# Exploring a minibinder interface on an MCBG-related protein

Target, a Sphingobacterium protein related to MCBG, possibly a single domain of it: MYIQEKIFKKVNNQAFQTKGAEFENCVFDSCSFNQGDFTDSKFISCSFVDCDLSSAILARTSFQEVKFEQCKMMGLIFDRCDTFGLSFAFESCQLSYSSFFNLKIKQTHFSDSILHYVDFSQTDLSDGVLNNCDLDRATFGQTILEKTDFRTSFNYIIDPENNKINKAKFSLSSIAGLLAKYNIKIER

Starting minibinder, 68 residues: DDDDDDDDFDDEDNEEARRRRREYFAKNPEIAREMQEEFEKYGLTREQQERIMANFVYFQKRRERRRR

Predicted structure:
Amino acid sequence: MYIQEKIFKKVNNQAFQTKGAEFENCVFDSCSFNQGDFTDSKFISCSFVDCDLSSAILARTSFQEVKFEQCKMMGLIFDRCDTFGLSFAFESCQLSYSSFFNLKIKQTHFSDSILHYVDFSQTDLSDGVLNNCDLDRATFGQTILEKTDFRTSFNYIIDPENNKINKAKFSLSSIAGLLAKYNIKIER
Amino acid sequence: DDDDDDDDFDDEDNEEARRRRREYFAKNPEIAREMQEEFEKYGLTREQQERIMANFVYFQKRRERRRR
Repeated sequence: MYIQEKIFKKVNNQAFQTKGAEFENCVFDSCSFNQGDFTDSKFISCSFVDCDLSSAILARTSFQEVKFEQCKMMGLIFDRCDTFGLSFAFESCQLSYSSFFNLKIKQTHFSDSILHYVDFSQTDLSDGVLNNCDLDRATFGQTILEKTDFRTSFNYIIDPENNKINKAKFSLSSIAGLLAKYNIKIER
Repeated sequence: DDDDDDDDFDDEDNEEARRRRREYFAKNPEIAREMQEEFEKYGLTREQQERIMANFVYFQKRRERRRR
């Protein structure tokens, strides 16, 4: 099923099947996809606004130039997304407990988002921007953070010896997150 | 051998998986409390909560294996 240039307002999983569907230039506004099955679906130049996608299944899901705004996206496993043209951005989203494990998502932007316990292990976030994001307990391990901008984000713990942070940008106010493994006191 | 194939799971809902979840949260009660508070704040259904918890434990175990 292929749908283009449509606005879906206040729709839920029972209103249509998402599995295996293809959407291009569509807007999903205030839709409820909790427990949604997006297996083998494709979203091309789509936006999700004020949607609930928490715990949806993303197996082989294709996201190409997709924007998520004001969405509940807790517990999403992006690990198995289709990698072809994979590209998205998040603004004002709740992404706690989600995973981006082992994905190449260079130049990805997260803004004003809650990223508690998000798994970024082995993720390529080069040239990414995390603007005003709460990274409490987010995992960074063998993560490529070259030129990644963290200057307005907070609560992160990133081990410089286990991640590639060349030319990444950090604020002085949160720089202690790079030294957490040493259990030191940092005073003004 | 590389264990990347193990990250292929839709949460197995079997007795061993349920035991692993109980053990993990028994050892990490502060995480369990925080998760429950967030689940209530954002109005998640019980099915959403169970899936998130199962996946979270699975990923913690995957991460621990890869560090070795």

The site is a spread of target loops, where Met74, Ile77, Tyr97, Phe101 and Tyr117 offer nonpolar surface among polar and charged residues such as Gln94, His116, Asp79, Asp119 and Arg137. The binder meets it with helices 2 and 3 and their connecting loop. Each round edits the best design so far, the incumbent. Every structure, and every gain, loss or tie, is a computed estimate rather than a measurement.

## Round 1

How would you characterise the effect of Glu34→Asp/Arg51→Lys/Phe56→Tyr on binding?

Prediction: neutral; binding is essentially unaltered. On helix 2, the shorter Asp34 keeps a hydrogen bond to target Tyr117 but loses the salt bridge to target Arg137. On helix 3, Lys51 gives up a hydrogen bond to the backbone of target Ser55, while Tyr56 still lies against target Tyr97 and Tyr117. Neither lost bond appears essential.

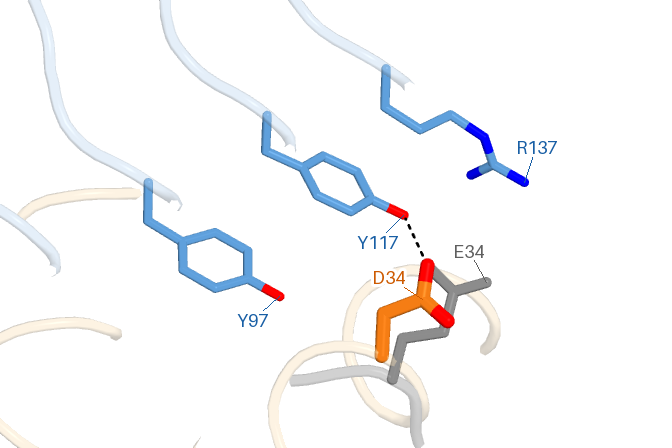
Glu34→Asp beside target Tyr97, Tyr117 and Arg137, with the old side chain gray, the new one orange and target residues blue. Throughout, dashed lines are the polar contacts of just the one model drawn; only those that persist from model to model count as bonds in the text.

## Round 2

Is the Glu34→Leu/Glu47→Pro/Asn55→Ile variant a stronger binder?

Prediction: no, it binds about as well. Leu34 cannot form glutamate's bonds to target Tyr117 and Arg137, and Pro47, early in helix 3, drops the hydrogen bond to target Gln35. Ile55 meets target Ile77 as the asparagine did. Both glutamates seem dispensable, perhaps because water competes well for such polar contacts.

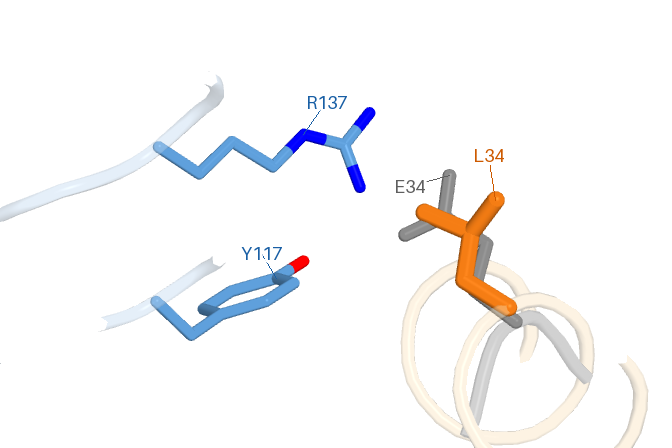
Glu34→Leu with target Tyr117 and Arg137.

## Round 3

Would Asp8→Glu/Glu38→Leu/Arg51→Glu bind more weakly than the incumbent, or more strongly?

Prediction: much more weakly, most likely. Glu38, on helix 2, hydrogen-bonds to target Gln94, Tyr97 and His116; leucine keeps only nonpolar contact with Tyr97. Glu51 reverses a charge and loses arginine's backbone bond to target Ser55 and contact with target Ile57. Loop residue 8 stays clear of the target. Since round 1 tolerates losing those Arg51 contacts, the Glu38 network is the leading suspect, though the charge reversal may contribute.

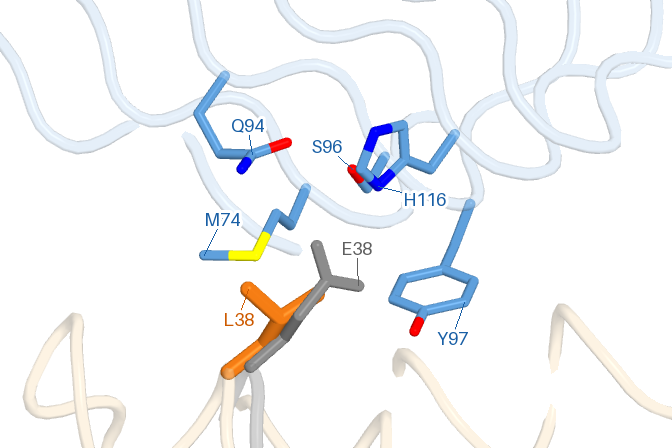
Glu38→Leu among target Met74, Gln94, Ser96, Tyr97 and His116.

## Round 4

Should we prioritize Glu34→Pro/Glu38→Arg/Leu44→Arg when choosing binders to make?

Prediction: no, binding falls sharply. No reliable bound arrangement emerges, so we can reason only from the old contacts. Proline may disrupt helix 2, arginine replaces the hydrogen-bond acceptor at 38 with a long cation, and Arg44 puts charge where the loop's leucine covers target Met74.

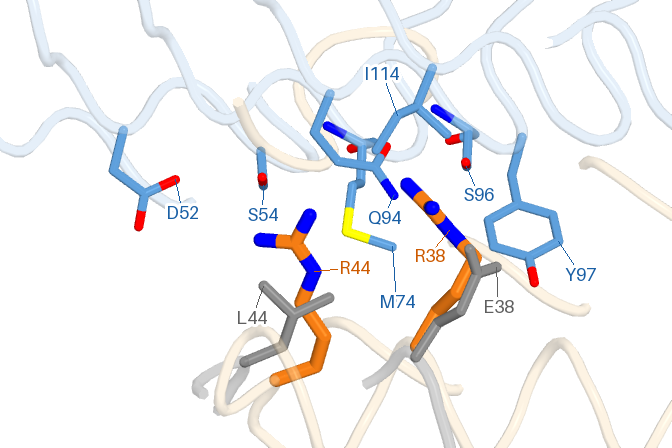
Glu38→Arg and Leu44→Arg laid onto the earlier design's pose, near target Met74, Gln94 and Tyr97.

## Round 5

How would Ile31→Leu/Phe56→Met/Arg63→Lys change engagement with the target?

Prediction: it leaves engagement about the same. Leu31, on helix 2, preserves contact with target Tyr117. Met56 loses that ring but still reaches target Tyr97, so a long, flexible hydrophobe can apparently stand in for phenylalanine. Lys63, on helix 3, only grazes target Thr139, which arginine hydrogen-bonded.

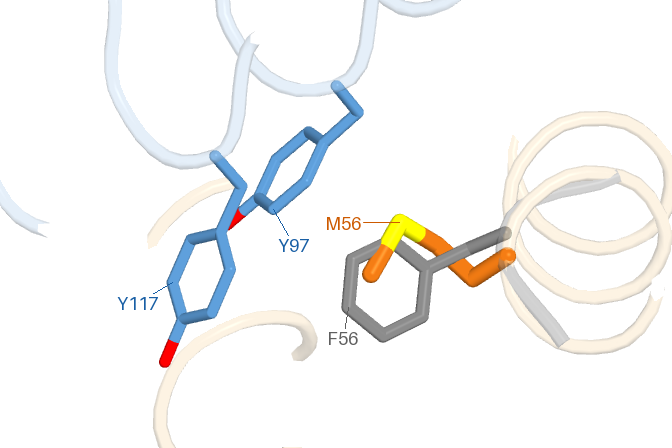
Phe56→Met with target Tyr97 and Tyr117.

## Round 6

What effect does Phe9→Leu/Phe59→Gly/Arg66→Met have on binding?

Prediction: favourable; binding improves. Near the end of helix 3, Met66 keeps arginine's contact with target Phe101 and adds target Gln122; an uncharged chain plausibly suits that aromatic surface. Yet Gly59 surrenders contact with target Ile77 and Ser99, binder Arg63 loses its bond to target Thr139, and loop residue 9 makes no lasting contact either way. The contacts explain the gain only partly. All three edits pass into the new incumbent.

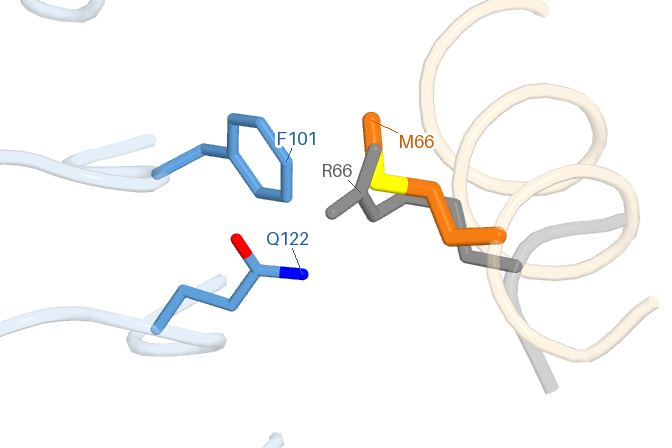
Arg66→Met with target Phe101 and Gln122.

## Round 7

Does Ile31→Leu/Met35→Phe/Met66→Asn make a stronger binder?

Prediction: no, a weaker one. Leu31, tolerated in round 5, again touches target Tyr117. Phe35, on helix 2, reaches both target Tyr97 and Tyr117, where methionine met only Tyr97, but binder Ile52 loses target Met74. The short, polar Asn66 leaves target Phe101. Either that lost cover or a shift caused by the bulkier ring could be responsible.

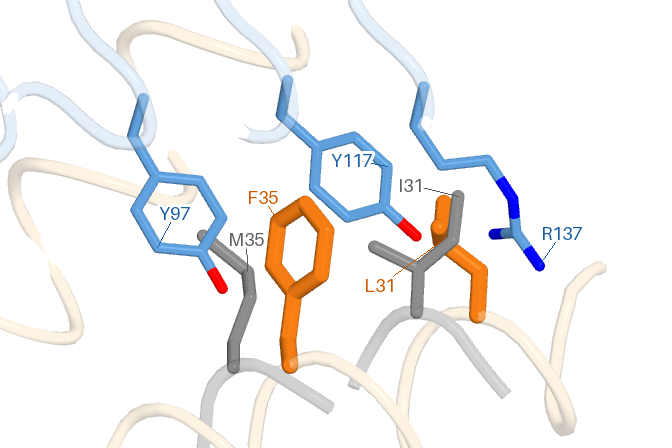
Met35→Phe and Ile31→Leu near target Tyr97, Tyr117 and Arg137.

## Round 8

Would Met35→Arg/Gln48→Leu/Arg62→Lys be weaker than the incumbent, or stronger?

Prediction: far weaker, most likely. Arg35 nearly loses methionine's contact with target Tyr97. On helix 3, Leu48 keeps target Asn34 and trades target Ser55 for Gln35 and Ser54. Binder Arg62 bridges target Asp79 and Asp119 while resting against Phe101, and lysine holds none of them. Positive charge alone seems insufficient there, perhaps because arginine's broad tip can span two acids.

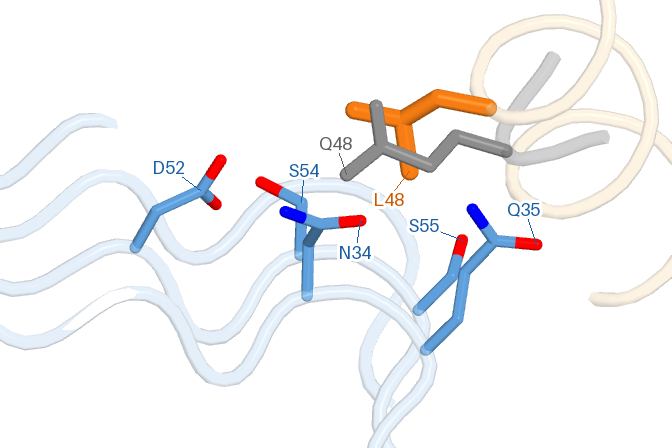
Gln48→Leu among target Asn34, Gln35, Asp52, Ser54 and Ser55.

## Round 9

Does Glu34→Asn/Ile52→Asn/Arg62→Glu deserve priority?

Prediction: no, binding drops steeply, and the complex cannot be modelled with confidence. Position 34 has tolerated change before, which directs suspicion elsewhere. Asn52 puts a polar amide on helix 3 where isoleucine nestles against target Met74, Gly75 and Tyr97, and Glu62 would bring negative charge toward two target aspartates.

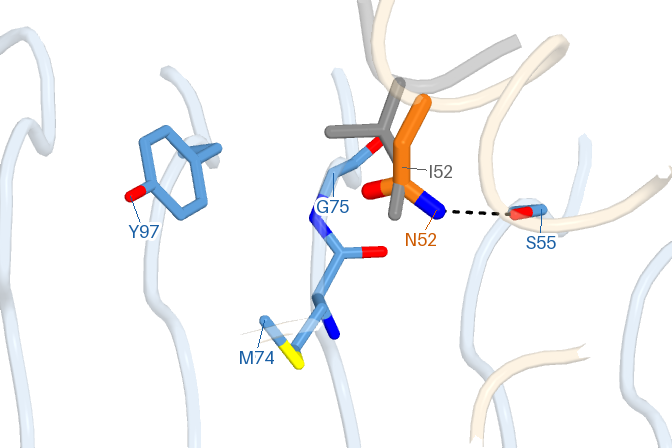
Ile52→Asn with target Ser55, Met74, Gly75 and Tyr97.

## Round 10

What would Ile31→Asp/Glu47→Ser/Arg62→Tyr do to engagement?

Prediction: it weakens engagement greatly. Asp31 gains a hydrogen bond to target Tyr117 and a salt bridge to target Arg137, and Ser47 hydrogen-bonds to target Gln35. Tyr62 retains target Phe101 but forfeits both salt bridges, while binder Phe56 slips off target Tyr97. The new polar bonds apparently cannot repay these losses.

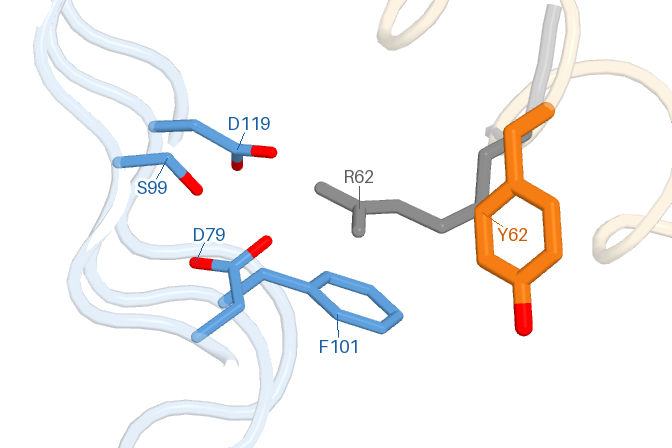
Arg62→Tyr with target Asp79, Ser99, Phe101 and Asp119.

## Round 11

How would you describe the effect of Glu47→Lys/Ile52→Ser/Arg62→Ala?

Prediction: unfavourable; binding suffers. Lys47 still touches target Gln35. Ser52 exchanges isoleucine's nonpolar contacts for a hydrogen bond to the backbone of target Met74, and Ala62 reaches neither target aspartate. Both losses are plausible causes, though the contacts do not clearly explain why this decline is milder than with other replacements of Arg62.

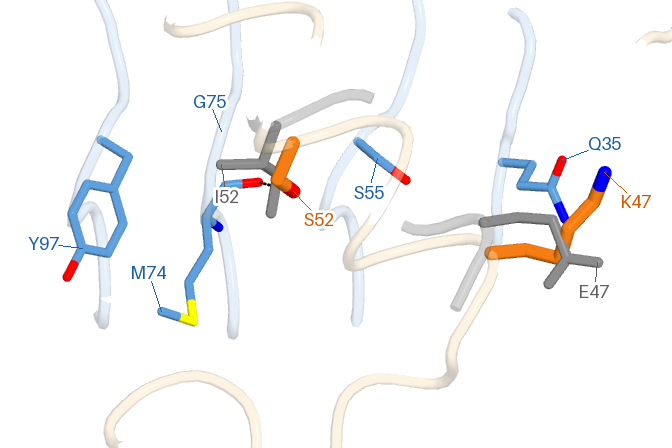
Ile52→Ser and Glu47→Lys near target Gln35, Met74, Gly75 and Tyr97.

## Round 12

Is Asp8→Leu/Glu34→Arg/Ile52→Val a stronger binder?

Prediction: no, it is about as good. Val52 preserves contact with target Met74, Gly75 and Tyr97, suggesting that a compact, branched hydrophobe suffices. Arg34 changes partners, leaving target Arg137 for a salt bridge to Asp136 and a hydrogen bond to His116. Residue 8 remains off the interface.

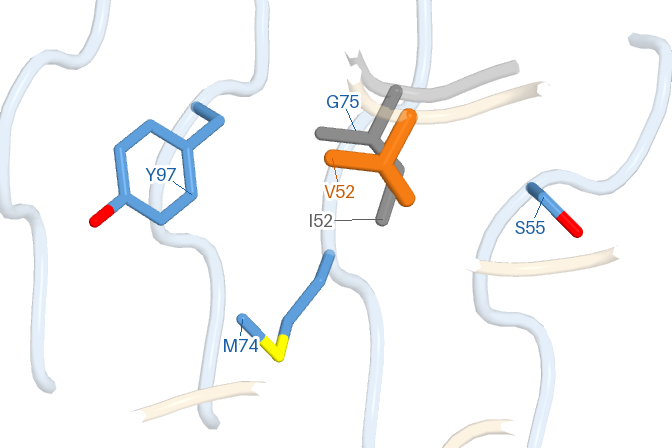
Ile52→Val with target Ser55, Met74, Gly75 and Tyr97.

## Round 13

Would Tyr42→Trp/Phe56→Val/Arg63→Ile bind more weakly than the incumbent, or more strongly?

Prediction: probably much more weakly. Trp42, at the end of helix 2, keeps tyrosine's contacts with target Lys72, Met74 and Gln94. The short Val56 retains target Tyr97 but not Tyr117, Ile63 gives up the incumbent's salt bridge to target Asp119, and binder Glu38 loses its hydrogen bond to Tyr97. Met56 also missed Tyr117 without penalty, so that loss alone is an unlikely explanation.

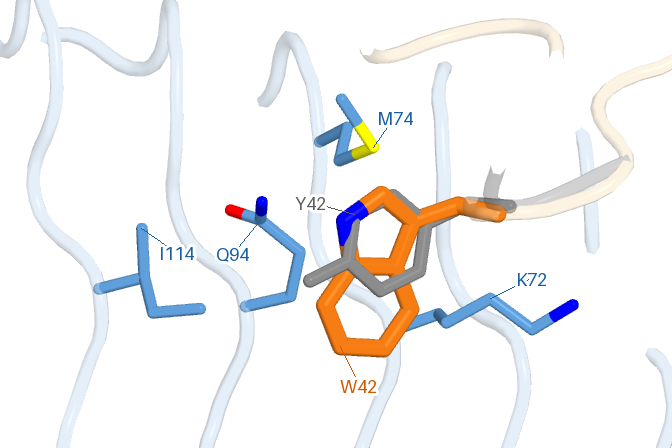
Tyr42→Trp with target Lys72, Met74, Gln94 and Ile114.

## Round 14

Should Met35→Asn/Glu38→His/Phe56→Leu move up our list?

Prediction: no, binding falls a long way, with no dependable placement on the target. All three original side chains contact target Tyr97. Asparagine shortens a nonpolar contact and makes it polar, histidine probably cannot reproduce glutamate's bonds, and leucine removes a ring. Their separate costs are unknown.

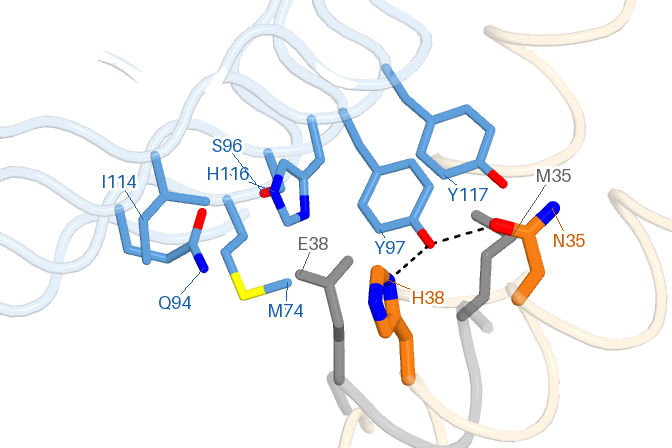
Glu38→His and Met35→Asn near target Gln94, Tyr97, His116 and Tyr117.

## Round 15

How would Glu34→Arg/Tyr42→Trp/Arg63→Ile alter engagement?

Prediction: it strengthens engagement. Trp42 keeps tyrosine's partners and extends its larger ring to target Ile114. Arg34 bonds to target His116 and Asp136, despite the like charge of target Arg137 nearby. Ile63 trades a salt bridge for close contact with target Asp119 and Thr139, and binder Met66 gains target Ser121.

Round 13 shares Trp42 and Ile63, so its predicted loss probably reflects Val56, the absence of Arg34, or both. Arg34 brought no net gain in round 12, and no single edit can claim this one. All three enter the new incumbent.

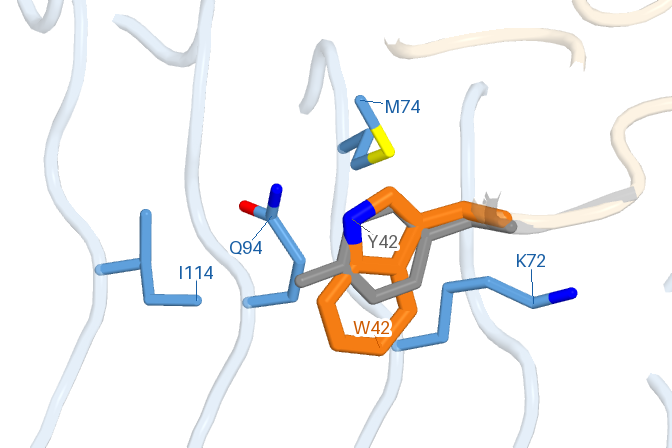
Tyr42→Trp beside target Lys72, Met74, Gln94 and Ile114.

## Round 16

What is the effect of Met35→Val/Thr45→Gln/Phe56→Tyr?

Prediction: strongly unfavourable; binding suffers badly. Gln45, in the connecting loop, gains a hydrogen bond to target Gln35. Val35 still touches target Tyr97, but Tyr56 no longer does, and binder Arg34 loses its bond to target His116. Tyr56 was tolerated in round 1, so the shorter, less helix-friendly valine is a suspect, alone or in combination.

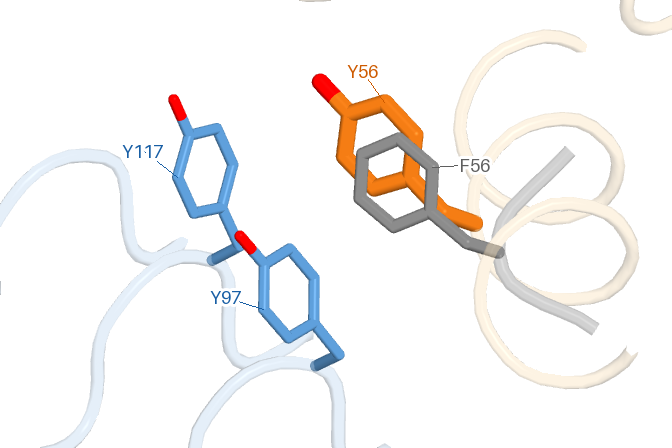
Phe56→Tyr with target Tyr97 and Tyr117.

## Round 17

Does Leu44→Tyr/Ile52→Trp/Arg67→Leu give a stronger binder?

Prediction: no, a far weaker one, lacking any trustworthy bound structure. Binder Leu44 and Ile52 both lie against target Met74, and two large rings may overcrowd that patch. Arg67, at the tip of helix 3, only brushes target Thr139, so its replacement seems a less likely cause.

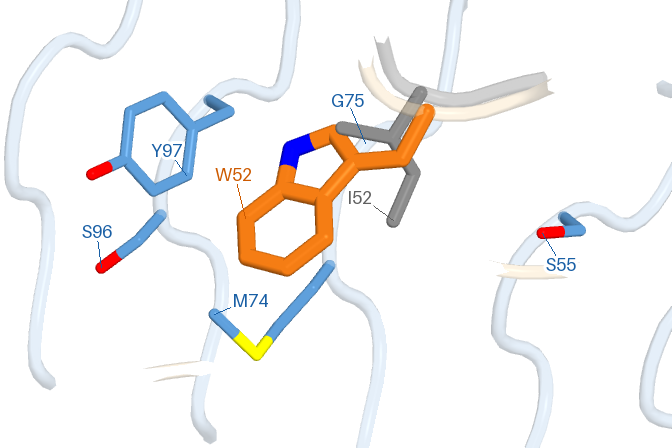
Ile52→Trp among target Ser55, Met74, Gly75, Ser96 and Tyr97.

## Round 18

Would Glu30→Arg/Arg34→Ile/Gln48→Glu be weaker than the incumbent, or stronger?

Prediction: probably neither; roughly equal. Residue 30, on helix 2, has no lasting target contact. Ile34 abandons arginine's bonds to target His116 and Asp136. Glu48 swaps hydrogen bonds to target Asp52 and Ser54 for one to target Asn34, and sits near Asp52's like charge. The tie suggests that positions 34 and 48 are forgiving.

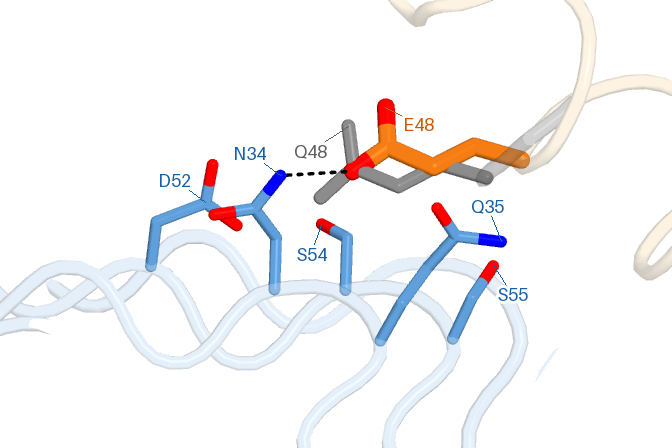
Gln48→Glu among target Asn34, Gln35, Asp52, Ser54 and Ser55.

## What this target wants

The best design overall is the round 15 incumbent, carrying Phe9→Leu/Glu34→Arg/Tyr42→Trp/Phe59→Gly/Arg63→Ile/Arg66→Met. It has a confidently modelled interface and is predicted to bind better than the start.

Final sequence: DDDDDDDDLDDEDNEEARRRRREYFAKNPEIARRMQEEFEKWGLTREQQERIMANFVYGQKRIERMRR

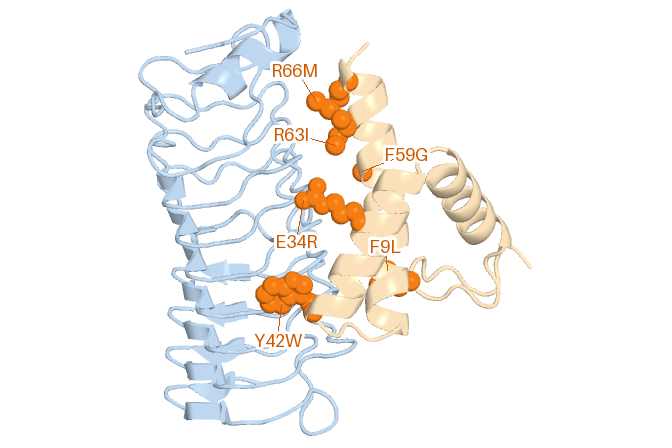
The final complex, with the target pale blue, the binder pale orange and side chains that differ from the start as orange spheres.

Because edits always come in groups, each preference is an inference. The predictions favor two polar anchors on the binder: Glu38, hydrogen-bonded to target Tyr97 and His116, and Arg62, bridging target Asp79 and Asp119. Every variant replacing either fares worse, even with lysine at 62.

Around target Met74 and Tyr97, they favor nonpolar side chains of the right size: methionine at binder position 35, leucine at 44, isoleucine or valine at 52, and phenylalanine at 56, where methionine is also tolerated and tyrosine gives mixed results. Trp42 reaching target Ile114, Ile63 against target Thr139 and Met66 beside target Gln122 each belong to an improved combination. Binder positions 34 and 47 accept varied chemistry, and 48 accepts glutamate.

The predictions argue against polar or oversized residues at binder positions 35, 44 and 52, against valine or leucine at 56, and against giving up an anchor in exchange for new hydrogen bonds elsewhere.